Designing a minibinder against a CZB domain-containing protein

The target was a CZB domain-containing protein from Pseudomonadota.

Target sequence: MSQLTELSQNLEQSITGASLLSNAELANLEELSLKLEVYKVLMGLSNLTAEQLPDYTECRLGQWYYAGEGKASFSKSSGYREMEKPHQAVHDNARNAVARFHNGDYDGALSALAAMEQANITVIKGMSHFLKL

Starting binder sequence: PPEFESIEERIEYIESRLEALRDILERLFDALSRVDIEDADEEEIDELFEELKEVFESSDDDDDAPEYAEILEEEMNDEDFKELLRVFVRGAQ

Predicted structure:
């Protein structure tokens, strides 16, 4: 297999995949921003409530996943289908951490925070897995 | 989304945002690396909190800044705050 053939195929895939990579990176940025906002709330630096945090269908990852390019292009990929539950868990636990913190349940907030971080690891692995294709 | 239709402009925007977020994380971990969370006394924890607060405040802008930066009077105790920091460090690795 010649290197010229592989290079030509990689260039074509790079051009076609640039939009997908940029959407995936933007989705990762939004998930990280969500997490940092949760940490700010728990540190007393933000008064956002759980209702003010985006639900998993309202963020750019959710819009990409359920309605956008991700669904159209990759919905049959195993990595894509495996992201739905962990993505939902990131947002559900983020909102739960904030809600419990505002209720004075600090142990419950920290448990939800740890669950949020664990779910986020799975989202990152899922995104990395199918983007390698 | 019609103003910047080229893929290169979109990638540059994303890379700029990612670089800013990496800068925030590096500054947070630099502050965390100077403190042994397990052995820190109350003064060390208070100083760490002020450093983390400064990182968040200096990085606030229109993109990721909380719209309501009013200070809550609720605070975790030091042990719960140490656990918060442990979760943060583990989640970033």
């Amino acid at each position: 297999m010649s290197q010229l053939t592989e290079l030509s195929q990689n260039l074509e895939q790079s051009i076609t995949g640039a939009s997908l990579l940029s959407n995936a990176e933007l989705a990762n940025l939004e998930e990280l921003s969500l997490k940092l906002e949760v940490y700010k709330v728990l540190m007393g630096l933000s008064n956002l409530t759980a209702e003010q945090l985006p639900d998993y269908t309202e963020c750019r990852l959710g819009q990409w996943y359920y309605a956008g390019e991700g669904k159209a292009s990759f919905s049959k990929s195993s990595g894509y289908r495996e992201m739905e539950k962990p993505h939902q868990a990131v947002h559900d636990n983020a909102r739960n951490a904030v809600a419990r913190f505002h209720n004075g349940d600090y142990d419950g907030a920290l448990s939800a925070l740890a669950a949020m971080e664990q779910a986020n690891i799975t989202v990152i692995k899922g995104m990395s897995h199918f983007l390698k294709l | 989304p019609p103003e910047f239709e080229s893929i290169e402009e979109r990638i540059e925007y994303i890379e700029s945002r990612l670089e800013a977020l990496r800068d925030i994380l590096e500054r947070l971990f630099d502050a965390l690396s100077r403190v042994d969370i397990e052995d820190a006394d109350e003064e060390e924890i208070d100083e760490l909190f002020e450093e983390l607060k400064e990182v968040f405040e200096s990085s606030d802008d229109d993109d990721d800044a909380p719209e309501y930066a009013e200070i809550l009077e609720e605070e975790m105790n030091d042990e719960d705050f140490k656990e918060l920091l442990r979760v943060f460090v583990r989640g970033a690795q």

All structures and binding outcomes described here came from computational prediction, and none was measured in an experiment.

With P66I+L72F, the first design may well have bound the target far less avidly than the starting binder, according to the prediction. Binder Pro66, in a loop, had made no lasting target contact, and Leu72 in helix 3 had only grazed target Gly44. The variant could not be placed reliably on the target. Losing a rigid proline or adding a bulky ring might have disturbed the binder, but the two effects could not be separated. The starting binder remained the current lead.

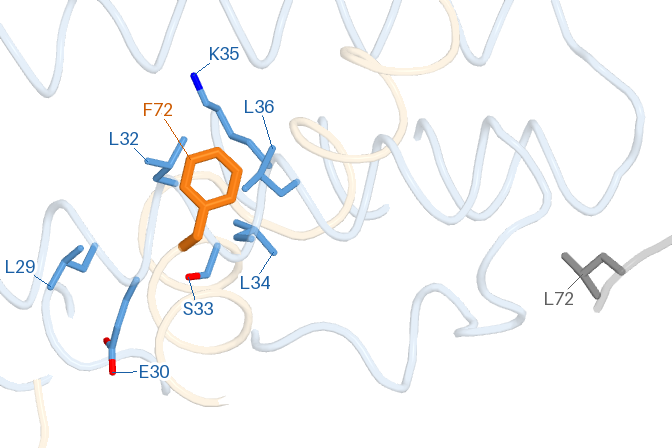
L72F is overlaid on the earlier pose, with the old side chain gray, the new one orange and target residues, including Leu29, Leu32 and Leu36, blue. Only one of the repeated predictions is pictured each time, with dashes for its possible hydrogen bonds; some don't hold up in repeat predictions, and the text doesn't count them.

The L25R variant probably bound far worse than the current lead, as modelled, and was dropped. Leu25 in binder helix 1 had lightly touched target Leu32 and Leu36, and with arginine no dependable binding arrangement emerged. A long, charged side chain was plausibly a poor neighbor for these leucines, which could offer it no polar partner.

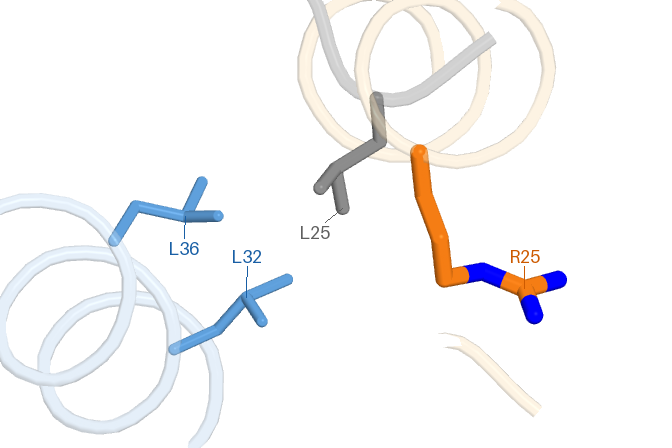
L25R is shown with target Leu32 and Leu36.

The P1S replacement seemed to hurt predicted binding greatly and was not kept. Pro1, at the binder's amino terminus, had no persistent contact with the target, yet the serine variant had no clear placement. The contacts did not explain this result.

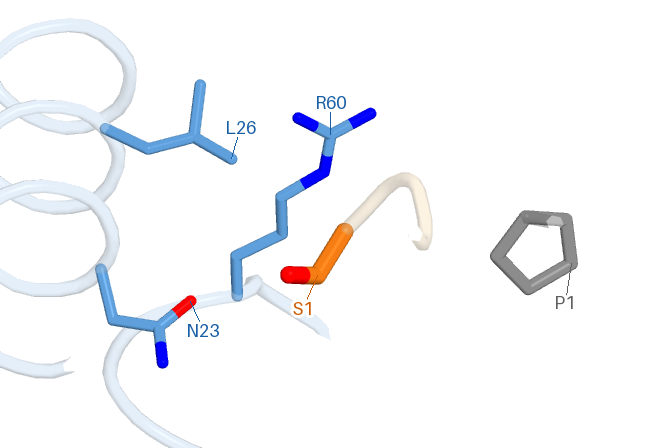
P1S is overlaid on the earlier pose, with target Asn23, Leu26 and Arg60.

Computed binding with P1S+L84F worsened sharply, leaving the current lead unchanged. Leu84 in binder helix 4 had nestled against target Tyr39, Leu42 and Leu110, while the variant's position was uncertain. Phenylalanine might have crowded that hydrophobic patch, but P1S alone had already caused a large loss, so L84F could not be blamed.

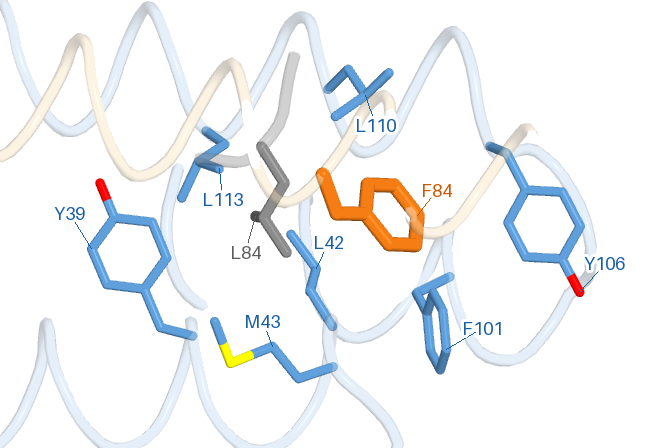
L84F is shown with target residues including Tyr39, Leu42 and Leu110.

With L72V in place, the binder appeared to outbind the current lead in the prediction. Where leucine had only brushed target Gly44, valine packed against it. Binder Pro66, Tyr68 and Leu84 also gained contacts with target Leu48, Ser46 and Met43, respectively. Glycine leaves the backbone accessible, and a shorter side chain opposite it may have let helix 3 settle closer. This design became the current lead.

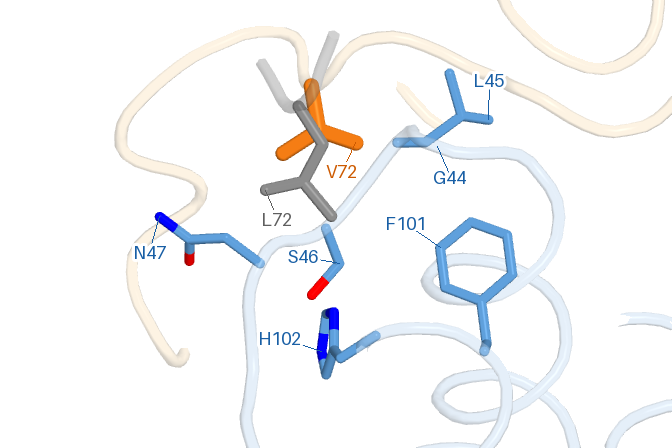
L72V is shown with target residues including Gly44, Leu45 and Ser46.

With Y68N+V87I, the binder was expected to bind about as well as before. In helix 4, Val87 had touched target Leu113, Ala114 and Glu117; isoleucine kept the first two and reached Leu110 instead of Glu117. In the binder loop, Asn68 lost the tyrosine's contact with target Ser46, and Pro66 left target Leu48. Gains and losses may have cancelled, and the pair was not adopted.

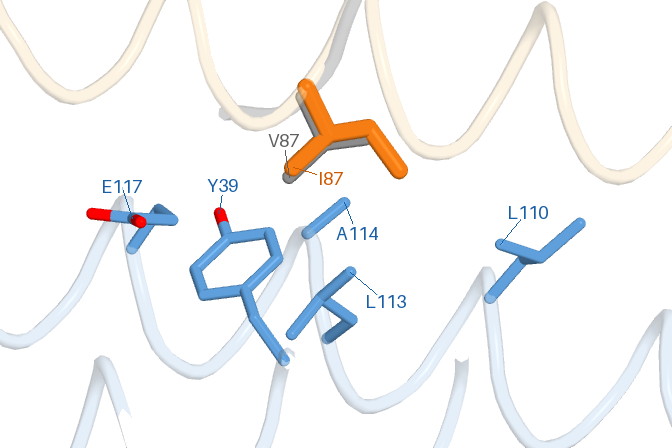
V87I is shown with target residues including Leu110, Leu113, Ala114 and Glu117.

The E3N+F56L variant probably bound much worse, by the computation, and was set aside. Binder loop position 3 made no stable target contact in either form. Phe56 in helix 2 had spanned target Lys40, Met43 and Leu45, whereas leucine missed Met43. The binder shifted, gaining contacts around target Lys40, Gly44 and Leu45, while its Arg10 lost hydrogen bonds to target Ser19 and packing against Ser22. Loss of the broad aromatic ring was the likelier cause, although it was not tested alone.

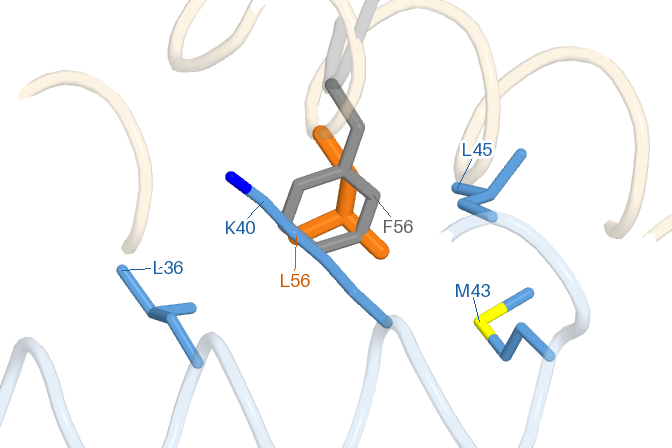
F56L is shown with target Leu36, Lys40, Met43 and Leu45.

The M76F+D80V replacements seemed to do severe harm to modelled binding, so the current lead stood. Binder loop residue Met76 had lain among target Leu42, Phe101, Tyr106 and Leu110. Asp80 in helix 4 had touched target Leu110, close to the like charge of Asp107. Removing that charge might have been expected to ease repulsion, but no credible complex emerged. A rigid ring may have fitted less well than flexible methionine, or the branched valine may have strained helix 4.

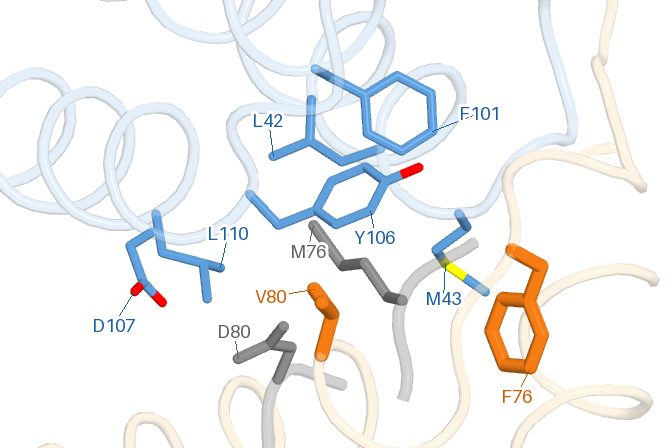
M76F+D80V is overlaid on the earlier pose, with target residues including Phe101, Tyr106, Asp107 and Leu110.

Predicted binding with L18G+V87I improved. Binder Ile87 added target Leu110 while retaining Leu113, Ala114 and Glu117. In helix 1, Gly18 gave up most of the leucine's contact with target Leu29, but neighboring Arg17 now leaned on that residue. Binder Pro66 and Tyr68 lost their contacts with target Leu48 and Ser46. Isoleucine's extra carbon may have improved the packing, yet V87I had brought no net gain alongside Y68N, so neither replacement could take sole credit. Both joined L72V in the current lead.

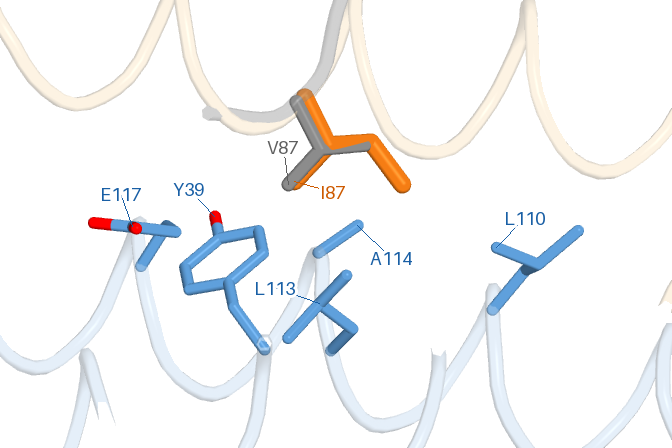
V87I is shown with target Tyr39, Leu110, Leu113, Ala114 and Glu117.

With L52V in place, the binder appeared to underperform the current lead in the prediction, and leucine was retained. Both side chains at this helix 2 position rested against target Met43, but binder Leu25 lost its contact with target Leu32. Valine is shorter and less suited to helices, so it may have subtly altered how the binder sat.

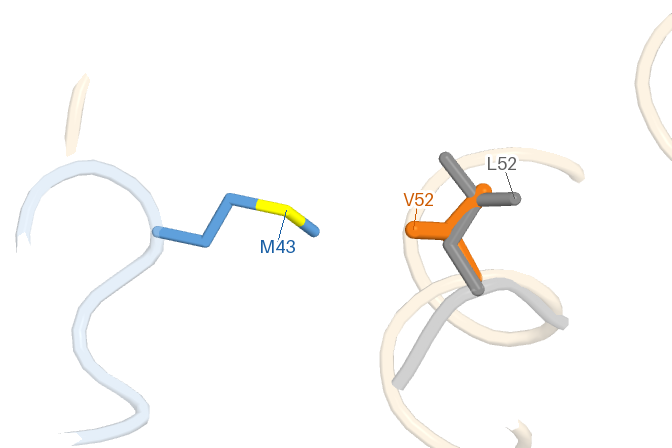
L52V is shown with target Met43.

With E70V+I87L, the binder may well have bound less avidly, as computed, and the pair was discarded. Position 70 in helix 3 had no regular target partner before or after. Binder Leu87 kept target Leu113 and Ala114 and made a backbone hydrogen bond to Tyr39, but lost Leu110 and Glu117. Binder Phe81 also left target Met43, although binder Leu84 reached target Leu110 and binder Gly91 formed a backbone hydrogen bond to target Lys35. Isoleucine's shape perhaps suited this site better, though E70V could have contributed.

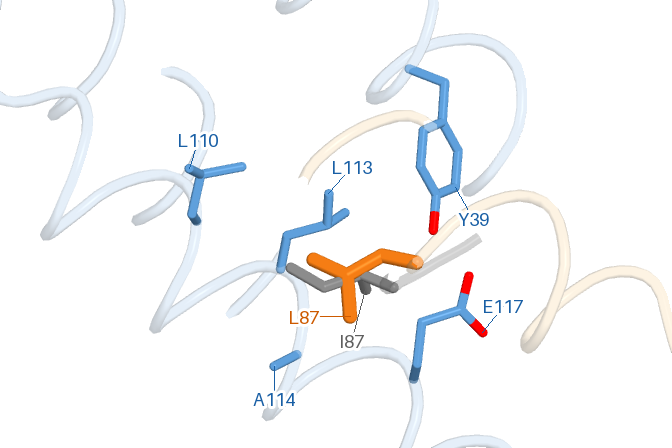
I87L is shown with target Tyr39, Leu110, Leu113, Ala114 and Glu117.

The E70Q+D80F variant probably bound about equally, as modelled, and did not displace the current lead. Binder position 70 again stayed out of the interface. Phe80 removed the negative charge near target Asp107 and packed against Leu42, Phe101, Tyr106 and Leu110. Binder Tyr68, Leu84 and Phe88 gained contacts too, but Met76 lost target Tyr106 and Leu110. The ring may largely have taken over surface that methionine already covered.

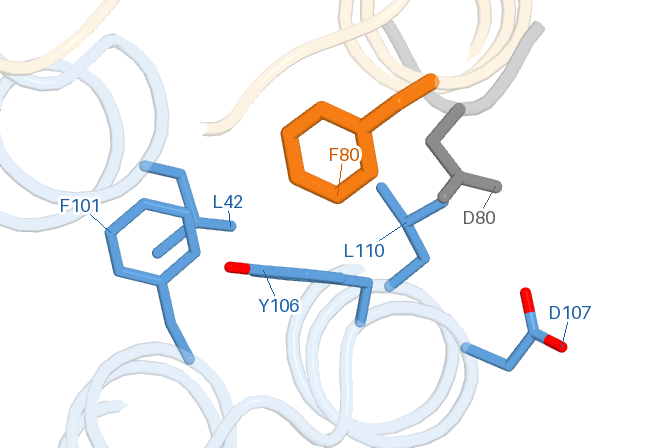
D80F is shown with target Leu42, Phe101, Tyr106, Asp107 and Leu110.

The R10P+L21W replacements seemed to hurt predicted binding badly and were rejected. In binder helix 1, Arg10 had hydrogen bonded to target Ser19, Ser22 and Asn23, while Leu21 had lain against target Leu29 and Leu32. The variant found no convincing position. Proline cannot supply arginine's hydrogen bonds and tends to break helices, and tryptophan may have been too bulky; either could have accounted for the loss.

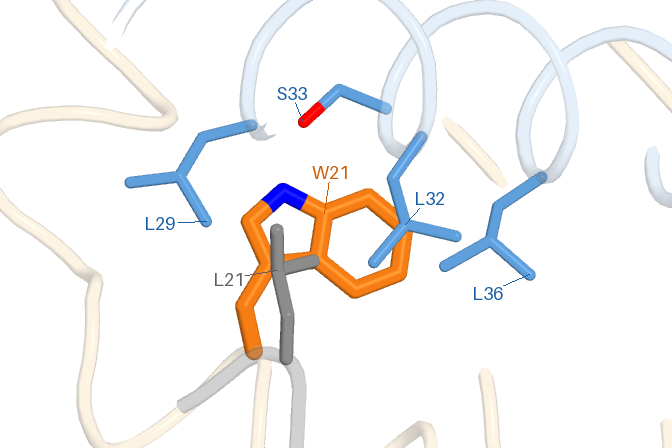
L21W is overlaid on the earlier pose, with target Leu29, Leu32, Ser33 and Leu36.

Computed binding with P1S, now made in the current lead, held about level. Binder Ser1 formed a hydrogen bond to target Glu30, where proline had lacked a steady partner, but it was not carried forward. The same replacement had been very damaging in the starting binder, suggesting that its effect depended on the surrounding sequence.

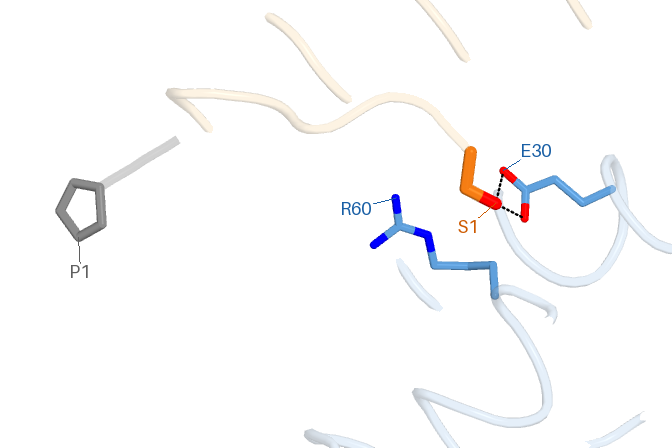
P1S is shown with target Glu30 and Arg60, with the earlier binder overlaid on the new pose.

With R17Q in place, the binder appeared to fall far short of the current lead in predicted binding, so arginine stayed. Arg17 in helix 1 had packed against target Leu29 and hydrogen bonded to Ser33, whereas the glutamine variant could not be positioned with confidence. The shorter, neutral side chain may have lacked the reach to do both jobs.

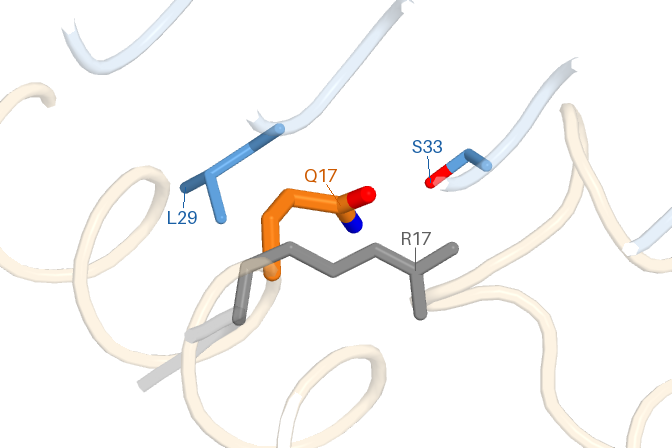
R17Q is overlaid on the earlier pose, with target Leu29 and Ser33.

With L21K+L52A, the binder was predicted to bind far less avidly, and neither replacement was kept. Binder Lys21 retained target Leu29 and Leu32, added Ser33 and Leu36, and hydrogen bonded to Ser33. However, binder Arg17 lost its own bond to that serine, binder Ile14 left target Leu29, and binder Ala52 scarcely reached target Met43. New contacts from binder Val72 and Leu84 did not compensate. A charge among leucines may have been costly, as may shortening position 52, which would agree with L52V.

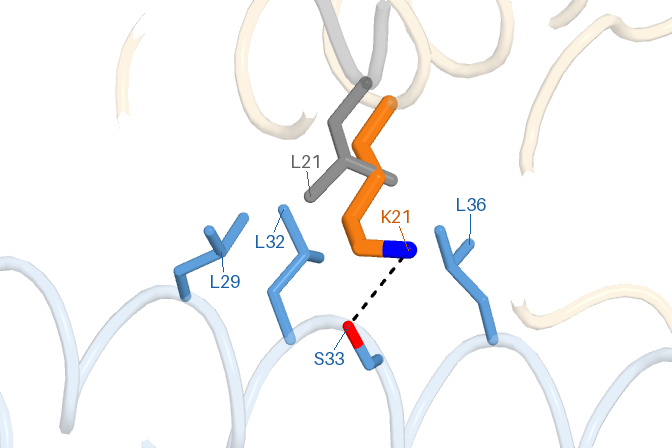
L21K is shown with target Leu29, Leu32, Ser33 and Leu36.

The best design overall carried L18G+L72V+V87I. It was predicted to bind far better than the starting binder, with a confidently modelled interface.

Final binder sequence: PPEFESIEERIEYIESRGEALRDILERLFDALSRVDIEDADEEEIDELFEELKEVFESSDDDDDAPEYAEIVEEEMNDEDFKELLRIFVRGAQ

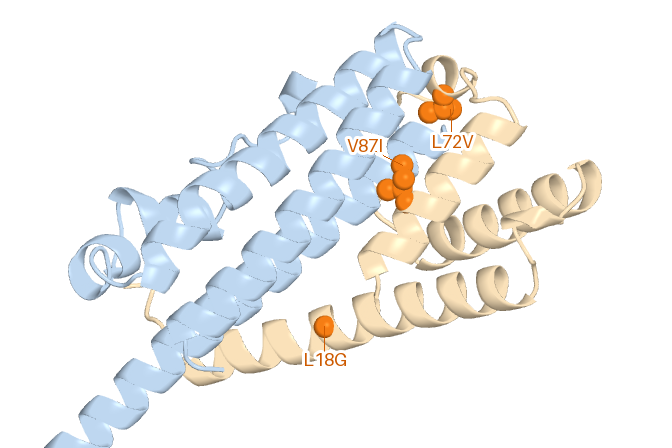
The final complex is shown with the target pale blue, the binder pale orange and the side chains that differ from the start as orange spheres.

For this target, the predictions favored a largely hydrophobic interface supported by a few polar contacts. In binder helix 1, they favored long arginines at positions 10 and 17, reaching target Ser19, Ser22, Asn23 and Ser33, with nonpolar Ile14, Leu21 and Leu25 along target Leu26, Leu29 and Leu32. Around target Met43, the favored design had a full-length leucine at binder position 52 and aromatic Phe49, Phe56 and Phe81, while binder Asp60 formed a salt bridge with target Lys40. Compact Val72 suited target Gly44, and binder Met76, Leu84, Ile87 and Phe88 covered the patch around target Tyr39, Leu42, Leu110 and Leu113. Several of these positions were never varied, and Gly18 was tested only alongside Ile87.

The predictions argued most directly against arginine at binder position 25, glutamine at 17 and a shorter side chain at 52. Less certainly, because the replacements came in pairs, they disfavored proline at 10, lysine or tryptophan at 21, leucine at 56 or 87, and phenylalanine at 72 or 76. On the whole, they favored close fit over added bulk, and a new hydrogen bond was no guarantee of a gain.